Student: The target is a MerR-family DNA-binding transcriptional regulator from Actinomycetes. How does a 63-residue minibinder grip a site that mixes greasy side chains with polar and charged ones?

Target: MKSTAQAIGEVAGRFGLPANVLRHWESVGLLAPSRAEGRQRRYGPDDVYRIAVILRAKEAGLGLEEIGRMIATKDVGARRDVLRRQQATLARRIAEMQASLRLIECALECDHEDFTQCEDFRAVMTDRLAMAETGTVAETDAGLGGRRPASVMARRPRGGGRRGRAEDSSVCRAT

Starting binder: MLKIIEKDGQIYYIYIAKNGNIFIMYYDKKGRFVFIQYNADGDEIDKDVYEDMTVERYLSLLQ

A model of the two together, with the target as the first chain:
């Protein structure tokens, strides 16, 4: 029995959290540990599990208010809506990170003194500017030297200056 | 609600949660994260120091 319940310091240390964070989560209704003699908080297995769930939800980008509604509600539809919104947010962030990665890859392969003038890079930036005007995909802007990064897919046929397209389509070339 | 103030060259971050909890955060002279929590009567009720914590991460845990 006692070996399964932990004091706040033990639990906080277990999760790498300041102890007052656990008290704050209790104060906003996410945790309800029992109290032992001396009024010390005791965290049983269900409490420990709940802390892990809260941390996973925080890692997924949810705020405490959203987590509270999601955990407390029996309404599967409401919970699904919260999760769908976060799914879309994460998908967008992944796409943005992938676009940034591709842009860096293009710049690493570019032989220009100023890679922002590479045809492939400019094509990607032009596309992102057009999308930003429609409001479809908000992107980092401000790019490199005043131009912004974006998805780097284009392998415009480096026809005009692009050879090796069949072999490595991410290479930027100037001729 | 977050407020940022400077006093004597030290920057303090003050977060007031919706339930009225007040958290003051700063980095000490050794660069360590420090928080101070106050109750509604203005009394300090908790304070601690962490080497591997940032204001951004700590705030995200409170929000």
């Amino acid at each position: 029995m006692k070996s399964t319940a932990q004091a706040i310091g033990e639990v906080a240390g277990r999760f790498g959290l300041p102890a007052n964070v656990l008290r704050h989560w209790e104060s906003v209704g996410l945790l309800a540990p029992s109290r032992a003699e001396g009024r010390q908080r005791r965290y049983g297995p269900d409490d420990v599990y709940r802390i892990a769930v809260i941390l996973r939800a925080k890692e997924a980008g949810l705020g405490l208010e959203e987590i509270g509604r999601m955990i407390a509600t029996k309404d599967v539809g409401a919970r699904r809506d919260v999760l769908r919104r976060q799914q879309a947010t994460l998908a967008r962030r992944i796409a943005e990170m992938q676009a940034s990665l591709r842009l860096i890859e293009c710049a690493l392969e570019c032989d220009h003194e100023d890679f922002t003038q590479c045809e492939d890079f400019r094509a990607v930036m032009t596309d992102r500017l057009a999308m930003a005007e429609t409001g479809t995909v908000a992107e980092t802007d401000a790019g490199l030297g005043g131009r912004r990064p974006a998805s780097v897919m284009a392998r415009r046929p480096r026809g005009g200056g692009r050879r090796g397209r069949a072999e490595d389509s991410s290479v930027c070339r100037a001729t | 609600m977050l407020k940022i103030i400077e006093k004597d060259g030290q920057i303090y971050y003050i977060y007031i949660a919706k339930n009225g909890n007040i958290f003051i955060m700063y980095y000490d002279k050794k660069g360590r994260f420090v928080f101070i929590q106050y109750n509604a009567d203005g009394d300090e009720i908790d304070k601690d120091v962490y080497e591997d914590m940032t204001v951004e991460r700590y705030l995200s845990l409170l929000q």

Tutor: It has to cover nonpolar surface while giving any polar groups it buries a partner. Every structure and binding outcome here is a computer prediction, with nothing measured. Each step mutates the parent, the best binder so far.

Student: If F35->W and R57->A were the only differences from the starting binder, would binding stay the same?

Tutor: No, it is predicted to decrease. On strand 4, tryptophan lies against target N20 just as phenylalanine does, while helix position 57 loses its faint touch on target G16 and L17. The extra bulk finds no new partner, but either mutation could be responsible.

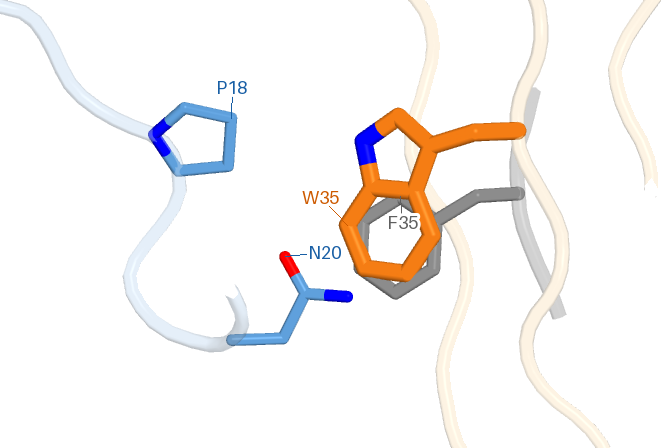
F35->W near target P18 and N20, with the old side chain gray, the new one orange and target residues blue. Dashes in these pictures mark polar contacts in a single prediction; the discussion ignores those that don't recur across predictions.

Student: How would I22->T, F35->A and M53->W change the interaction?

Tutor: They are predicted to strengthen it, and this becomes the parent. Position 22 has no steady target contact either way, A35 only grazes target N20, and loop residue W53 replaces methionine against target P18. Binder Q37 and Y58 lose hydrogen bonds to N20, while binder N19 gains one to the backbone of target S27. Aromatic rings stack well on proline, which may help, though the credit is shared.

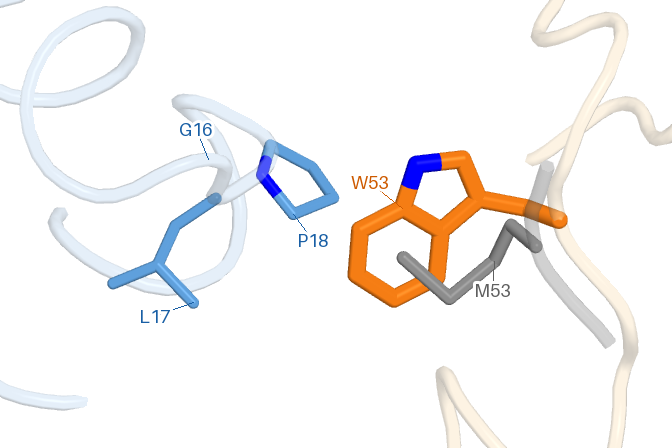
M53->W beside target G16, L17 and P18.

Student: Do K18->D and L61->T strengthen or weaken the complex?

Tutor: They weaken it sharply in the prediction, leaving no reliable bound arrangement. The parent's loop residue K18 forms a salt bridge with target E65, and helix residue L61 nestles against target L17 and V21. Aspartate would plausibly repel E65, and threonine offers less nonpolar surface.

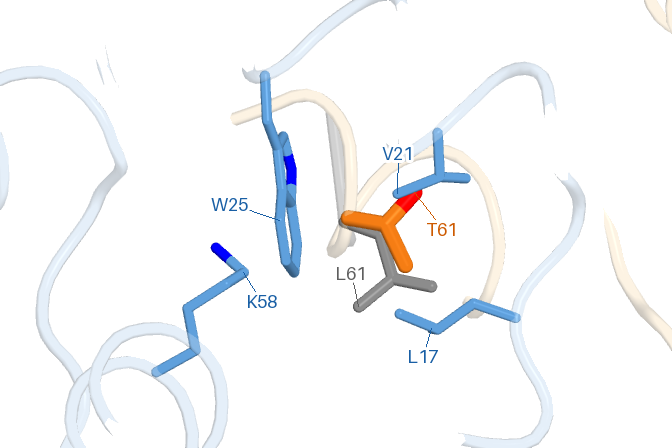
L61->T with target L17, V21, W25 and K58.

Student: Real talk, are W53->Q and L62->F bad news for binding?

Tutor: Yes, predicted binding suffers badly, and the binder has no convincing placement. In the parent, W53 covers target P18, while helix residue L62 rests on target H24 and hydrogen-bonds to it through the backbone. Glutamine gives up the ring, and phenylalanine may crowd H24.

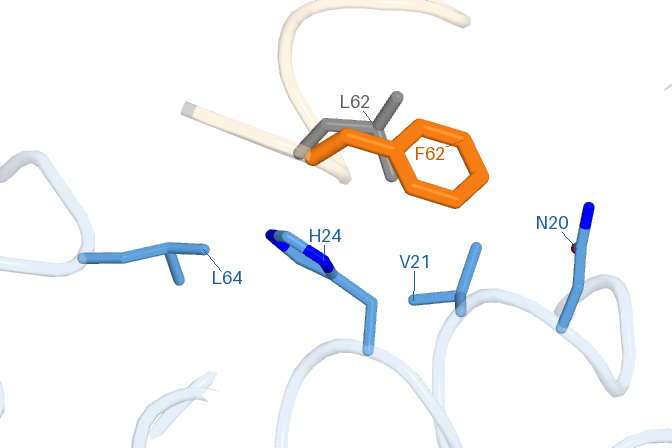
L62->F among target N20, V21, H24 and L64.

Student: With only W53->F and Y58->F, would binding hold steady?

Tutor: No, it is expected to fall. Both rings still meet target P18, and F58, in the helix, keeps target V21 and adds N20. The contacts don't explain the decline.

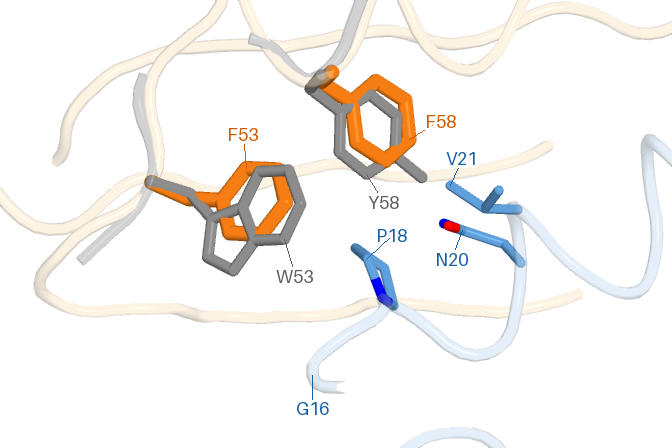
Y58->F and W53->F near target G16, P18, N20 and V21, with the old binder laid onto the new pose.

Student: What would D46->H and W53->V do to the interaction?

Tutor: They would weaken it, by prediction. On strand 5, histidine trades a salt bridge with target R23 for a hydrogen bond and packing, and valine scarcely reaches target P18. Binder R57 gains a hydrogen bond to the backbone of target G16, apparently too little compensation.

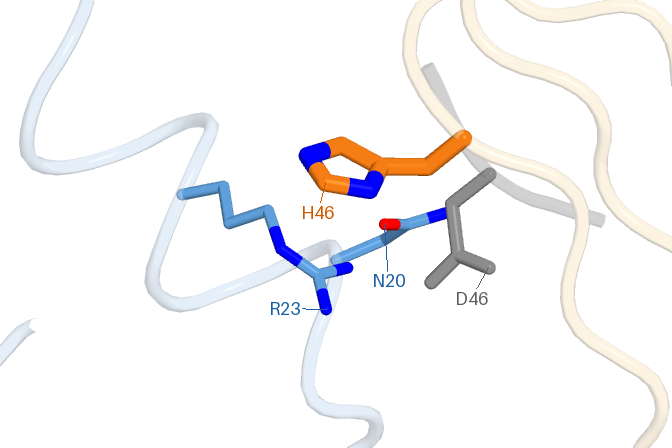
D46->H beside target N20 and R23.

Student: Do I11->E and Q37->F tighten or loosen the complex?

Tutor: They tighten the modelled complex, and both carry forward. Position 11 has no steady target contact before or after. On strand 4, glutamine only brushes target N20 and R23, whereas phenylalanine presses against both, though binder D46 stops packing on N20. Polar side chains have coverable surface too, which probably makes F37 useful.

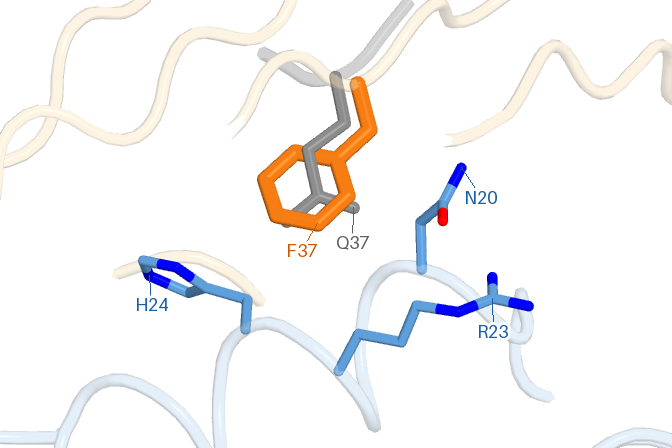
Q37->F with target N20, R23 and H24.

Student: Are N21->H and Q63->L bad news?

Tutor: Yes, predicted binding suffers. Binder N21, on strand 3, hydrogen-bonds to target H24 and S27, while histidine merely skims S27. Binder F37 also loses target R23. Terminal position 63 keeps its backbone bond to target L64, so I suspect the lost asparagine.

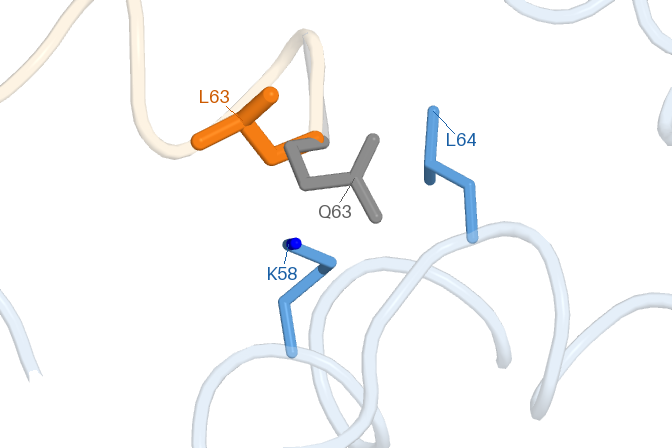
Q63->L near target K58 and L64.

Student: If D48->G and S60->V were the only differences, would binding stay the same?

Tutor: Yes, about the same in the prediction, so the parent stays. Glycine drops strand 5's hydrogen bond from D48 to target N20, seemingly at little cost. Helix position 60 bonds to target K58 through its backbone, which valine also supplies.

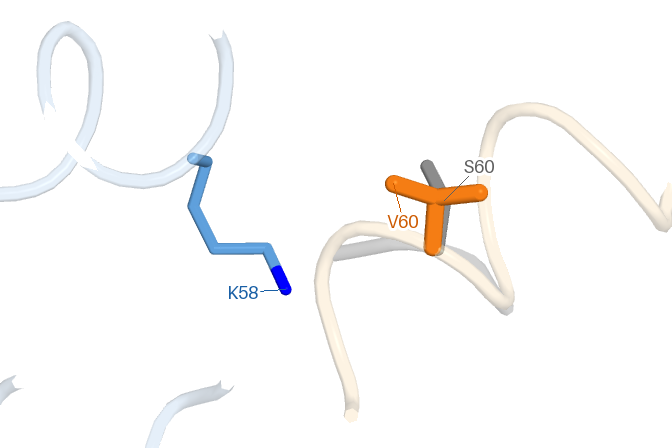
S60->V beside target K58.

Student: How would A17->F and L62->R change things?

Tutor: They would greatly weaken computed binding, with no dependable pose remaining. In the parent, strand 2's A17 just reaches target H24, and L62 lies against it. A bulky ring and a long, charged side chain may overcrowd that histidine.

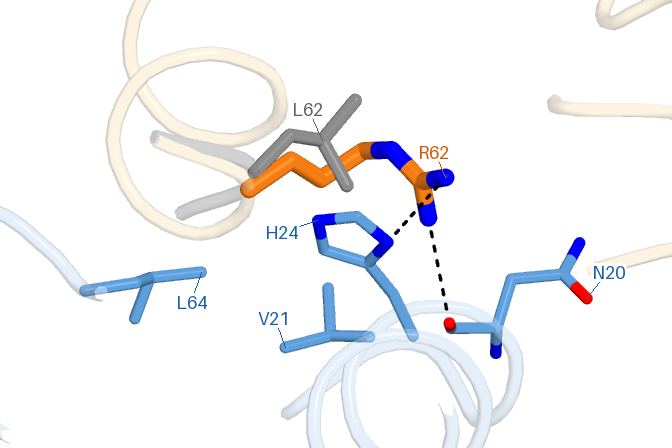
L62->R among target N20, V21, H24 and L64.

Student: Do F23->Y and F37->Y strengthen or weaken the complex?

Tutor: They are predicted to weaken it. Y23, on strand 3, keeps its packing against target H24 and adds a hydrogen bond to it, while Y37 retains target N20 and R23. The contacts show no loss, so perhaps the hydroxyls cost more to strip of water than they repay.

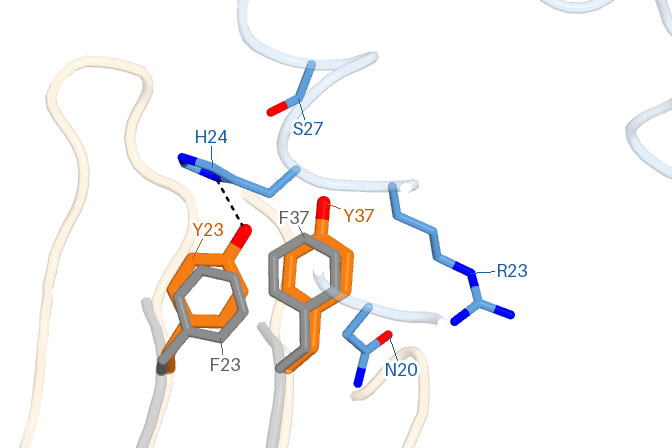
F37->Y and F23->Y with target N20, R23, H24 and S27.

Student: Honestly, are F37->M and Y50->L bad news?

Tutor: No, good news: predicted binding rises, making this the parent. Methionine keeps target N20 and R23 and also reaches H24, perhaps because it bends where a ring cannot. On strand 5, leucine takes over tyrosine's contact with target P18. Neither mutation is tested alone.

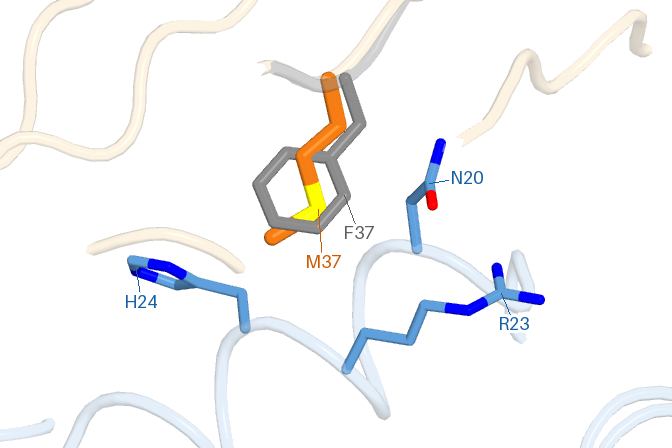
F37->M against target N20, R23 and H24.

Student: Would binding be unchanged with just N19->Y and N21->L?

Tutor: No, it is expected to decrease. Loop position 19 exchanges its hydrogen bond to target S27 for packing on V28, and L21 cannot form asparagine's bonds to target H24 and S27. This edge seems to prefer polar partners.

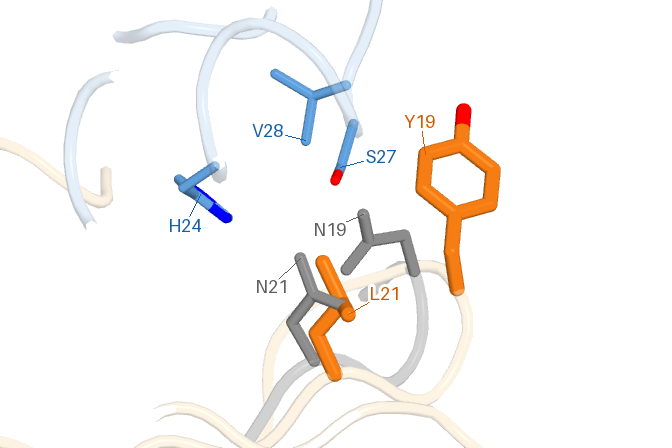
N19->Y and N21->L near target H24, S27 and V28.

Student: How would F23->E, M37->Q and K47->H affect the interaction?

Tutor: They would weaken it severely in the model. E23 leaves target H24 to hydrogen-bond with N20, Q37 only brushes N20, and H47, on strand 5, loses lysine's slight touch there. Binder N21 also loses both its hydrogen bonds. New contacts from binder Y58 and L62 apparently cannot make up for uncovering H24.

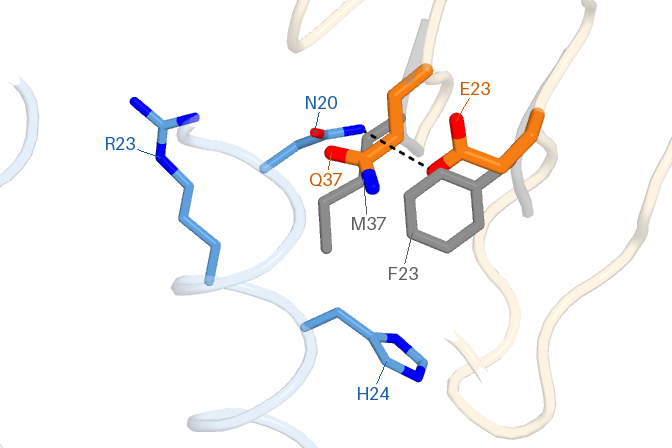
M37->Q and F23->E with target N20, R23 and H24.

Student: Do D46->G and L61->Y strengthen or weaken the complex?

Tutor: Neither, as predicted, and the parent stays. Glycine loses the salt bridge and packing with target R23 but keeps a backbone bond to N20. Tyrosine preserves leucine's contacts and adds target L55, while binder Y58 lets go of target V21. Gains and losses may cancel, or both may be small.

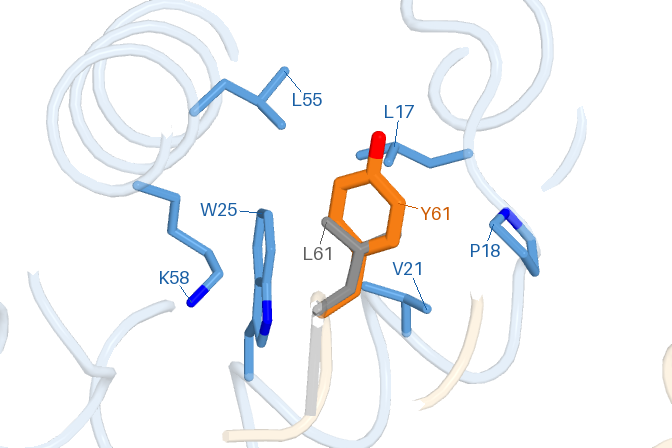
L61->Y among target L17, P18, V21, W25, L55 and K58.

Student: Are F23->L, D48->Y and L61->Y bad news?

Tutor: Yes, predicted binding suffers heavily, and no trustworthy complex emerges. In the parent, F23 covers target H24, while D48 lies against target P18 and N20 and bonds to the backbone of A19 and N20. Since Y61 is tolerated in the previous step, suspicion falls on the other two.

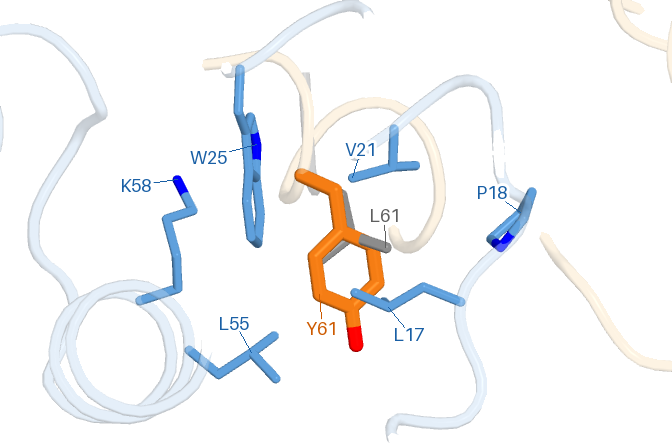
L61->Y with target L17, P18, V21, W25, L55 and K58.

Student: If M37->S, D48->Y and Y58->T were the only differences, would binding stay the same?

Tutor: No, it is predicted to drop steeply. The binder shifts, with S37 keeping only target N20 and T58 hardly reaching target P18 and V21. Y48 sits on target P18 and A19 without aspartate's hydrogen bonds. Glycine's earlier tolerance at 48 hints that bulk is the trouble there, but the two shrunken side chains could matter as much.

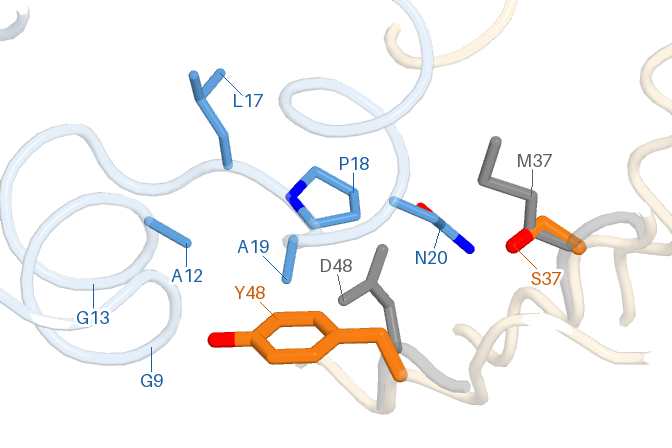
D48->Y and M37->S near target G9, A12, G13, L17, P18, A19 and N20, with the old binder laid onto the new pose.

Student: How would N19->E, A35->L and I45->L change the interaction?

Tutor: They would greatly weaken predicted binding. E19 swaps the hydrogen bond to target S27 for contact with V28, L35 presses on target N20, and L45 loses isoleucine's faint touch on N20 and R23. Nearby, binder D46 stops packing on target R23, and D48 on P18. The larger residue at 35 may be displacing strand 5.

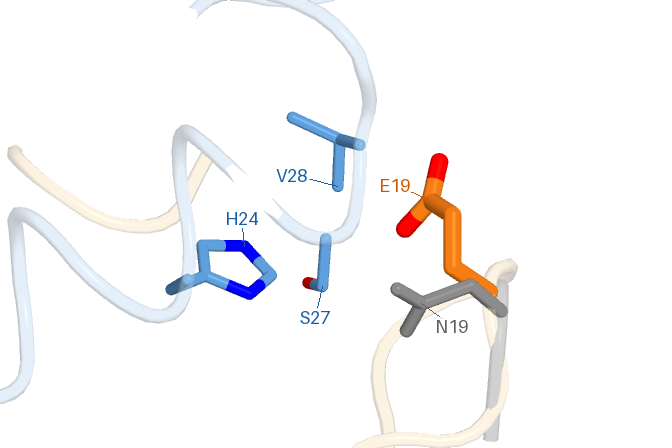
N19->E beside target H24, S27 and V28.

Student: Which design comes out best?

Tutor: The parent carrying I11->E, I22->T, F35->A, Q37->M, Y50->L and M53->W. Its predicted binding is far better than the start's, with a confidently modelled interface.

Final binder: MLKIIEKDGQEYYIYIAKNGNTFIMYYDKKGRFVAIMYNADGDEIDKDVLEDWTVERYLSLLQ

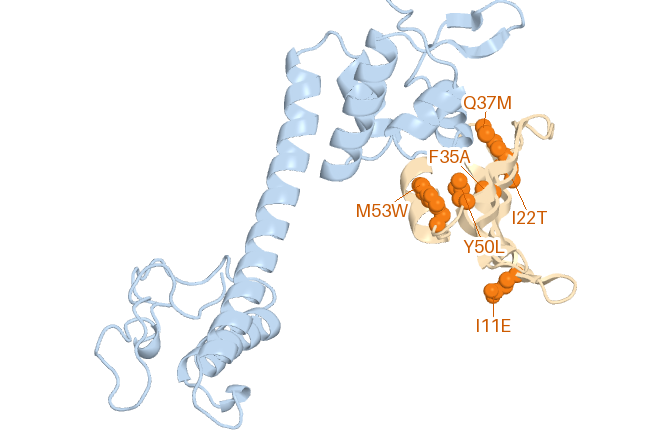
The final complex, with the target pale blue, the binder pale orange and side chains that differ from the start as orange spheres.

Student: So what does this target want?

Tutor: The predictions favor nonpolar cover over target L17, P18 and V21, supplied by binder L50, W53, Y58 and leucine or perhaps tyrosine at 61. They favor F23 and L62 against target H24, flexible M37 across N20, R23 and H24, and probably a small residue at 35.

Around that core, they favor binder N19 and N21 hydrogen-bonding near target S27, and K18 facing target E65. Binder D46 and D48 make polar contacts but appear more negotiable, while positions 60 and 63 bond through their backbones.

Designs fare worse with polar residues at 23 or 37, replacements for W53 or either asparagine, bulk at 35, 48 or 62, or an acid at 18. Because the mutations come in groups, each preference remains an inference.